# An antibody Fv against an RloB domain-containing protein

An aspartate in a target loop stood out in this site, held by the antibody's heavy chain through both backbone and side-chain hydrogen bonds. The target was an RloB domain-containing protein from Bacteroidota. All structures and changes in binding described here were predicted, not measured.

Target sequence: MMKKNEKLLNINVEPKLPQKKILSEQYKMVTELAKESEKVFWIIDFDNINKETRETKKGNKTPLQELKEFYDKTPDNTIIIINNPCLEFWFLLHYEPTLKYFATYADIKKELKKHLSDYEKTEKYFKNSRQDIYQHLKPNLATAINNAILTGSFDFKNTHKGLSEMHIVFNKLGLN

Starting Fv: VH: EVQLVESGGGLVKPGGSLKLSCAASGFTSSNKKLSWVRQTPEKRLEWVAMIYSSESTKYYPDSVKGRFTISRDNAKNTLYLQMSSLRSEDTAMYYCARLTQWDYFDYWGQGTLVTVSS VL: DIQMTQSPASQSASLGESVTITCLASQTVFNLLAWYQQKPGKSPQLLIYATSNLFDGVPSRFSGSGSGTKFSFKISSLQAEDFVSYYCQQGLDDRITFGGGTKLEIK

This is the structural model for those sequences.
Amino acid sequence: MMKKNEKLLNINVEPKLPQKKILSEQYKMVTELAKESEKVFWIIDFDNINKETRETKKGNKTPLQELKEFYDKTPDNTIIIINNPCLEFWFLLHYEPTLKYFATYADIKKELKKHLSDYEKTEKYFKNSRQDIYQHLKPNLATAINNAILTGSFDFKNTHKGLSEMHIVFNKLGLN
Amino acid sequence: EVQLVESGGGLVKPGGSLKLSCAASGFTSSNKKLSWVRQTPEKRLEWVAMIYSSESTKYYPDSVKGRFTISRDNAKNTLYLQMSSLRSEDTAMYYCARLTQWDYFDYWGQGTLVTVSS
Amino acid sequence: DIQMTQSPASQSASLGESVTITCLASQTVFNLLAWYQQKPGKSPQLLIYATSNLFDGVPSRFSGSGSGTKFSFKISSLQAEDFVSYYCQQGLDDRITFGGGTKLEIK
């Protein structure tokens, strides 16, 4: 019964290429989607939050503090899912287990291209049927889920660890 | 500071009914899942009901389904458990608890005792 | 429903020792496993969420590990206040189950 209800979920992935939105704007979009959806997954790349938190002047609210507040504010049909540094870490886990901390997208892209040599973070790449990333990743989905479980869950007290919480999306949708 | 205070427990005969209340404060209850969890005399913890902030999405284990109804009034920050067709096995301390997005119980009330006995 | 088998049901130990409590899930719960402490006459309190993350204010002598179906909870350097009861819990698919509990007693 619960799995049937989860099959009606809407999923929204932010930010979109080539446009980036600040965390508060993402929250507004997510809360509007939550009004019309049974479930919303808010998938967040952590690299910019971590960088901007280090660069925030003492006494000002950090993006990390703002994220913590959103855990309390976000509607209960919405699940926050963190990838550190970014979604490409989830892609990498399809090919290898790792807990390695990657500080930037450029660092993770270098490792990812060892497995997906033509990989590009562009709309053109993701729409190209010959380079359909789904077809590249699909055979290794079970491996990626297991590798992601081993990375653990996001901990506000330990932000220097590579991780992906994407396995939870498949759990909450009943697609394990 | 988050507070959850249960009330309405007591002694009831088998087959009887009882309604529990939980007053919530210190957080915006209208955006959080709330739950009832009971602890039997044998110290087993058993989840008995969960309700989403929508007030309409509810879940129960098979042991109480059809007999217990969870409800909430977001305007009053109050959670309820209507129990009917009570059995001796329903004797327990009933806790009101708050759930995170990952379904952990981060805050618990003090509990209210329900005794079902002839 | 996912059954949680917690062992041992009871454990004796001395101050300063370490103890480990185990939970087995009847199917994968991923890393979504929590541990609670319950002092006599009090409600349960969250210690560990997501297998290994300490809840705010929880001393570092508490730790958790595991994944999938097998999980461990460890207390290092036992203190007098640690001789109470402990429970594991999972909540997949909006259906919540607890382990049977472990009572920790001082030798």

Numbering runs sequentially along each chain, without an antibody scheme. The aspartate was target Asp76, and the site extended across a neighbouring strand to helices and another loop. Each variant was compared with the working design, the best one so far.

## The light-chain loops

Light-chain F30Y, in CDR-L1, left predicted affinity about the same and was not kept. Phe30 had packed against target Ile145, Ile149, His167, Asn171 and Asn176. Tyrosine kept Ile149 and Asn171 and hydrogen-bonded to Asn176, a polar gain that may have offset the lost packing.

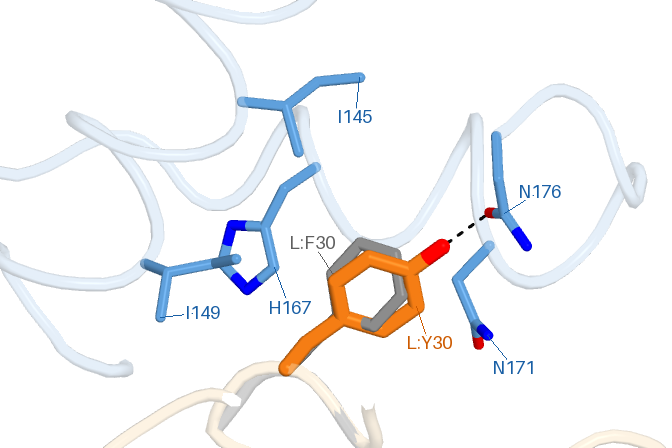
Light-chain F30Y near target Ile149, His167, Asn171 and Asn176, with the old side chain gray, the new one orange and target residues blue. Throughout, dashed lines are the polar contacts of just the one model drawn; the discussion ignores those that don't recur across predictions.

Light-chain N53G, in CDR-L2, was expected to hurt binding. Asn53 had hydrogen-bonded to the backbone of target Ser153 and Phe154 and rested against Asp155. Glycine, which could not be placed reliably, has no amide side chain to make those bonds.

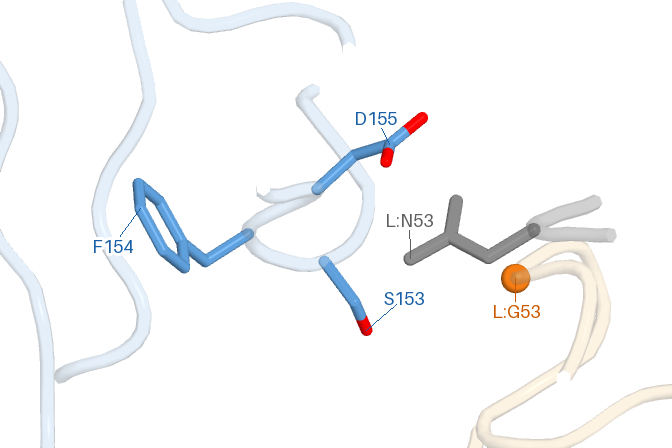
Light-chain N53G beside target Ser153, Phe154 and Asp155.

## The Asp76 loop and the light-chain framework

With heavy-chain Y52W, in CDR-H2, predicted affinity increased, and this became the working design. Tyrosine had lain against target Asp76, while tryptophan also reached Asn77, so its broader ring probably covered the loop better. Light-chain Phe55 also gained a backbone hydrogen bond to target Lys157.

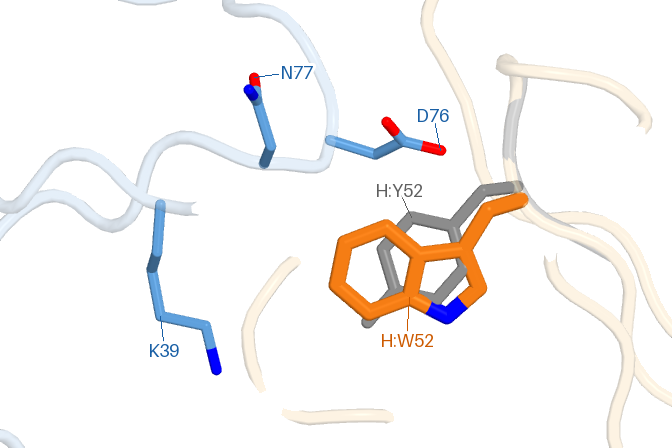
Heavy-chain Y52W with target Lys39, Asp76 and Asn77.

The framework edit light-chain Y49N scored far below the working design. Tyr49 had only grazed target Phe154 and Asp155, and asparagine made no lasting contact. So small a loss does not explain the result, although the ring may have supported nearby binding loops.

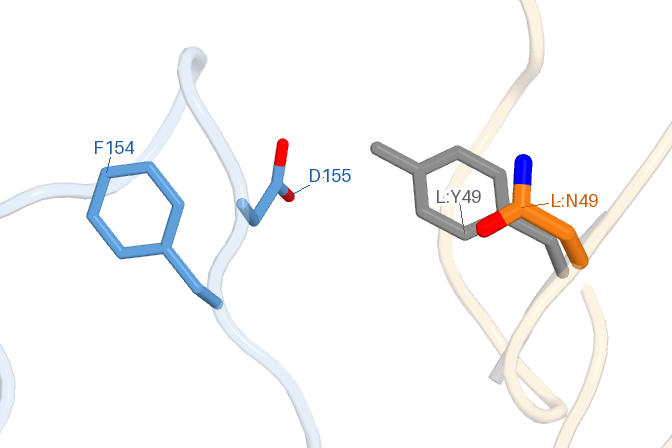
Light-chain Y49N near target Phe154 and Asp155.

## The isoleucine patch and flanking loops

Heavy-chain W102E, in CDR-H3, was expected to be a much weaker binder. Tryptophan had packed against target Ile79, Ile168 and Lys172, whereas glutamate's position was uncertain. A carboxylate is costly to bury, which probably made it a poor partner for the isoleucines.

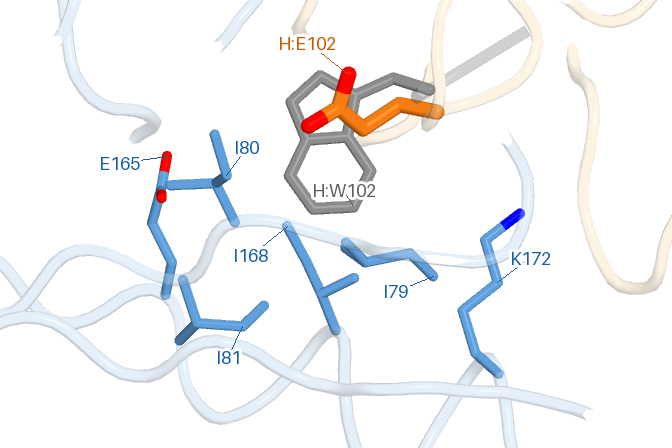
Heavy-chain W102E among target Ile79, Ile80, Ile168 and Lys172.

Predicted affinity decreased sharply with heavy-chain K33Y, in CDR-H1. Lys33 had lain against target Asp76 and hydrogen-bonded to it through its own backbone. Tyrosine found no reliable placement; its ring may have crowded the loop, and it removed a positive charge beside the aspartate.

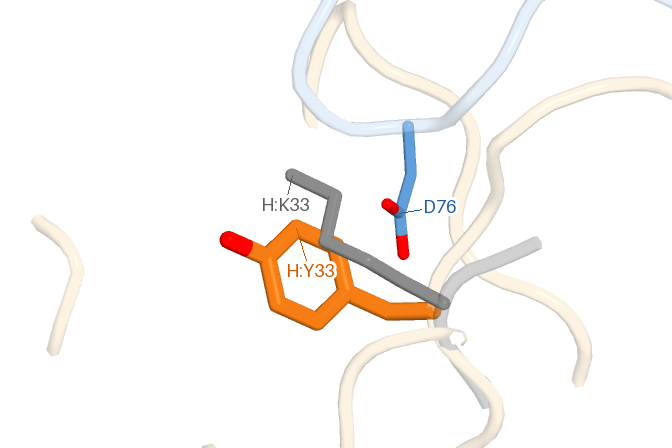
Heavy-chain K33Y, laid onto the earlier design's pose, beside target Asp76.

Light-chain L54Y, in CDR-L2, scored below the working design. Both residues made the same backbone hydrogen bond to target Lys157, but nearby light-chain Asp56 lost its salt bridge to target Lys68. The bulkier ring may have shifted the loop.

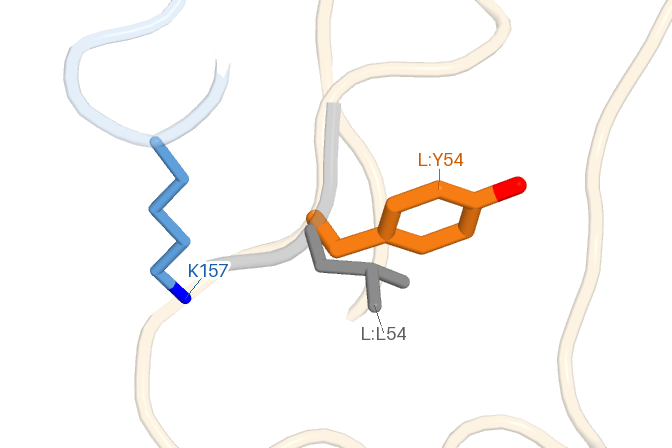
Light-chain L54Y beside target Lys157.

## The target's lysines

Heavy-chain D103N, in CDR-H3, was expected to hurt binding badly. Aspartate had formed a salt bridge with target Lys172, while asparagine held no stable contact. Light-chain Asn53 also lost its bond to the target's Ser153 backbone. Since the two side chains have similar shapes, charge probably mattered.

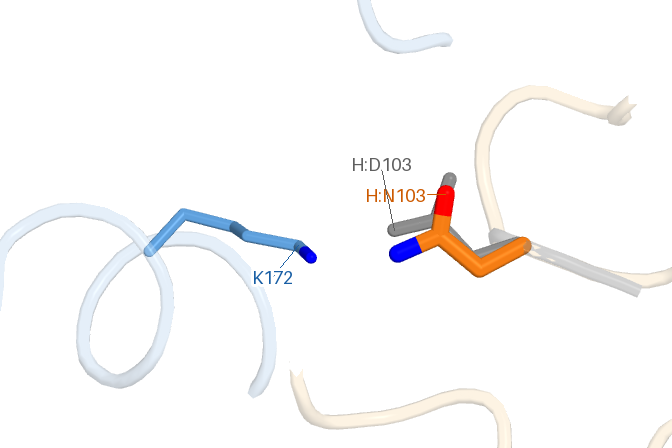
Heavy-chain D103N opposite target Lys172.

For light-chain D56N, in CDR-L2, predicted affinity decreased greatly. Asp56 had paired with target Lys68, and the neutral amide could not be positioned with confidence. Here too, the lysine seemed to call for an opposite charge.

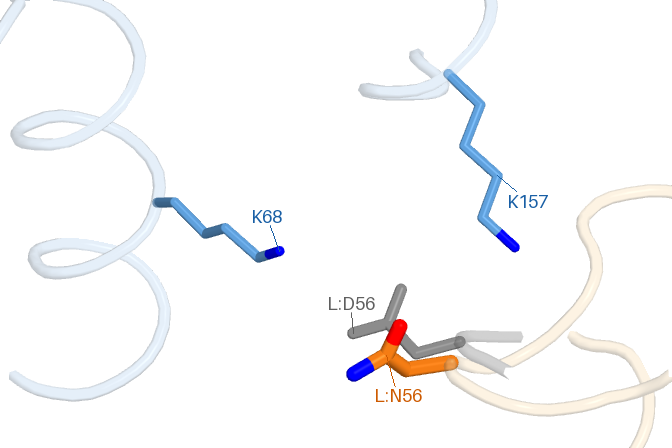
Light-chain D56N with target Lys68 and Lys157.

## The strand and the preceding backbone

Heavy-chain W102Y was expected to be a stronger binder and was carried forward alongside heavy-chain Y52W. Tyrosine retained tryptophan's packing on target Ile79 and Ile168, exchanged Lys172 for Tyr71, and hydrogen-bonded to the Ile80 backbone. Unlike glutamate, it offered a nonpolar ring with a polar tip, plausibly suiting both the isoleucines and the strand's backbone.

Other contacts shifted as well. Heavy-chain Lys32 traded a hydrogen bond to target Tyr71 for a salt bridge to Asp72, and light-chain Phe30 gained packing, while heavy-chain Asn31 and Trp52 lost some.

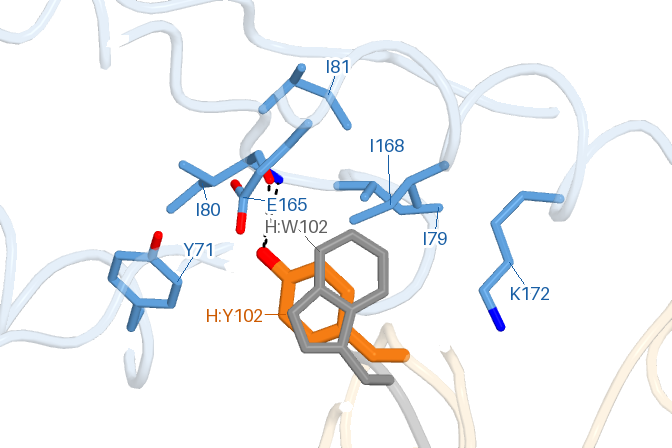
Heavy-chain W102Y among target Tyr71, Ile79, Ile80, Ile168 and Lys172.

Heavy-chain N31L, in CDR-H1, scored well below the working design. Asn31 had hydrogen-bonded to the backbone of target Asp72 and Lys73. Leucine's placement was doubtful, and although similar in size, its side chain cannot make such bonds.

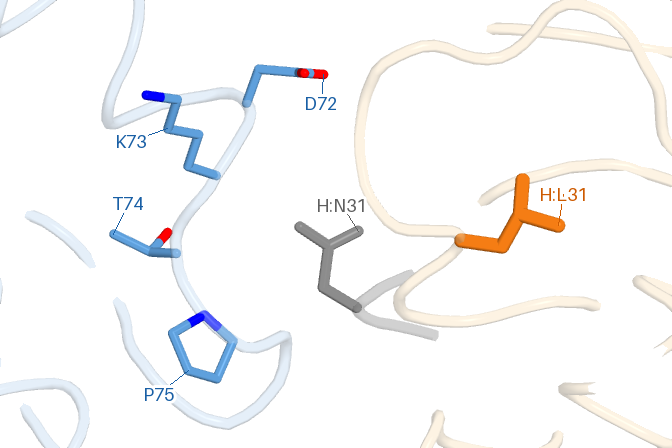
Heavy-chain N31L, laid onto the earlier design's pose, near target Asp72, Lys73 and Pro75.

## The surface around Ile149 and Asn171

Light-chain T28H, in CDR-L1, made little difference to predicted affinity and was set aside. Threonine had brushed target Asn176, and histidine brushed Asn146 and Ile149 instead. Both apparently sat too far out to contribute much.

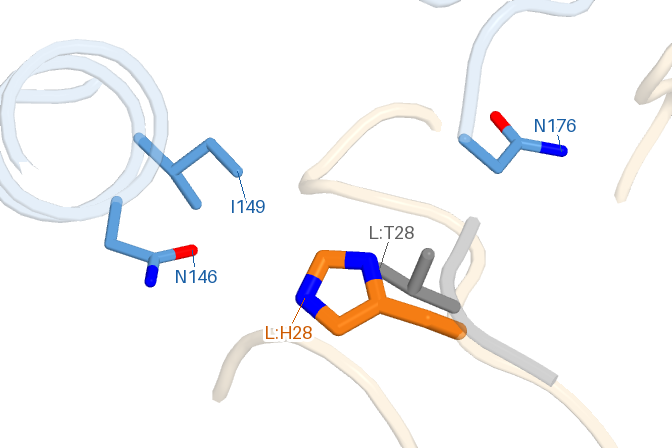
Light-chain T28H near target Asn146, Ile149 and Asn176.

Light-chain L92Y, in CDR-L3, was expected to be a far weaker binder. Leucine had packed against target Asn171; tyrosine did so too and added a hydrogen bond to it. However, light-chain Phe30 lost its packing on target His167 and Phe170, while the heavy chain regained some packing and swapped Lys32 for Arg98 as target Asp72's salt-bridge partner. The ring may have displaced Phe30, but these mixed changes do not fully explain the drop.

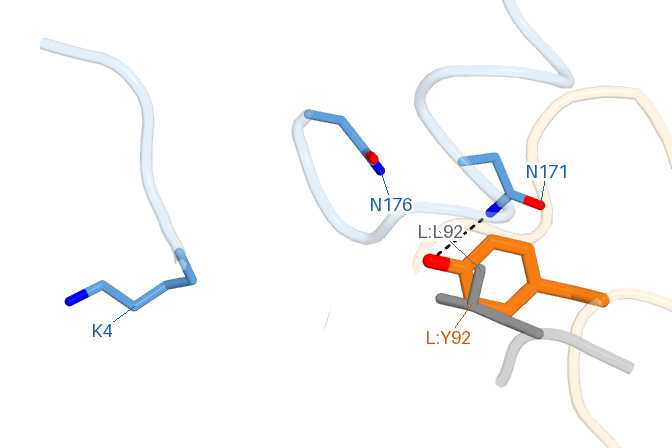
Light-chain L92Y with target Lys4, Asn171 and Asn176.

Light-chain F30M scored above the working design and was kept. Methionine preserved packing on target Ile149, His167 and Asn171 but gave up Ile145 and Phe170. Light-chain Asn31 gained packing on target Gly152 and a hydrogen bond to His167, heavy-chain Arg98 paired with target Asp72, and light-chain Leu32 lost touch with target Asn171. A flexible chain may have let its neighbours settle better than either aromatic ring did.

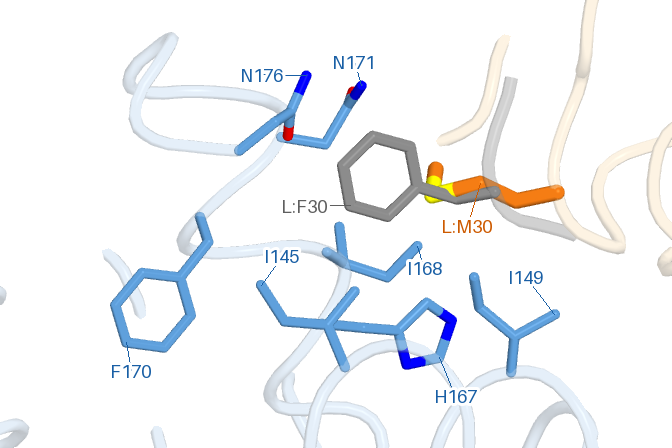
Light-chain F30M among target Ile145, Ile149, His167, Phe170 and Asn171.

## What the target wants from a binder

The best design combined heavy-chain Y52W+W102Y with light-chain F30M. It scored far above the starting Fv, and its interface was modelled with confidence.

Final Fv: VH: EVQLVESGGGLVKPGGSLKLSCAASGFTSSNKKLSWVRQTPEKRLEWVAMIWSSESTKYYPDSVKGRFTISRDNAKNTLYLQMSSLRSEDTAMYYCARLTQYDYFDYWGQGTLVTVSS VL: DIQMTQSPASQSASLGESVTITCLASQTVMNLLAWYQQKPGKSPQLLIYATSNLFDGVPSRFSGSGSGTKFSFKISSLQAEDFVSYYCQQGLDDRITFGGGTKLEIK

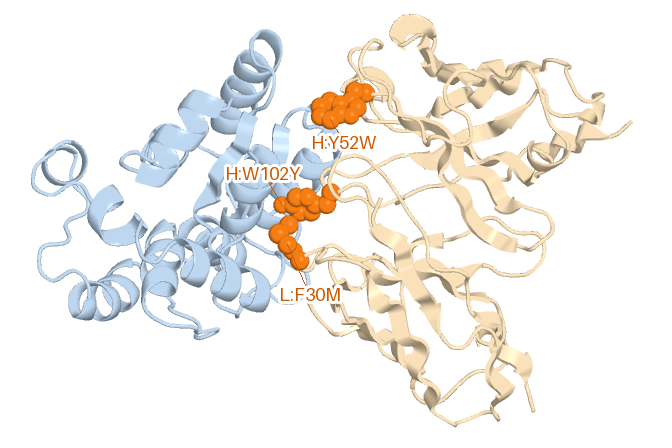
The final complex, with the target pale blue, the binder pale orange and side chains that differ from the start as orange spheres.

On the heavy chain, the predictions favored Tyr102 against the target's isoleucines and Ile80 backbone, broad Trp52 and slender Lys33 at target Asp76, and Asn31 bonding to the backbone just before it. They also favored acidic Asp103, although its salt bridge was not among the final contacts.

On the light chain, they favored flexible, nonpolar Met30 between target Ile149 and His167, Asn53 bonding to the target's Ser153 and Phe154 backbone, and acidic Asp56 facing target Lys68 and Lys157. Framework Tyr49 was worth keeping despite its slight contact.

The predictions argued against neutralizing either aspartate, removing the backbone-binding amides, placing glutamate against the isoleucines, or introducing tyrosine at heavy-chain 33 or light-chain 54 or 92.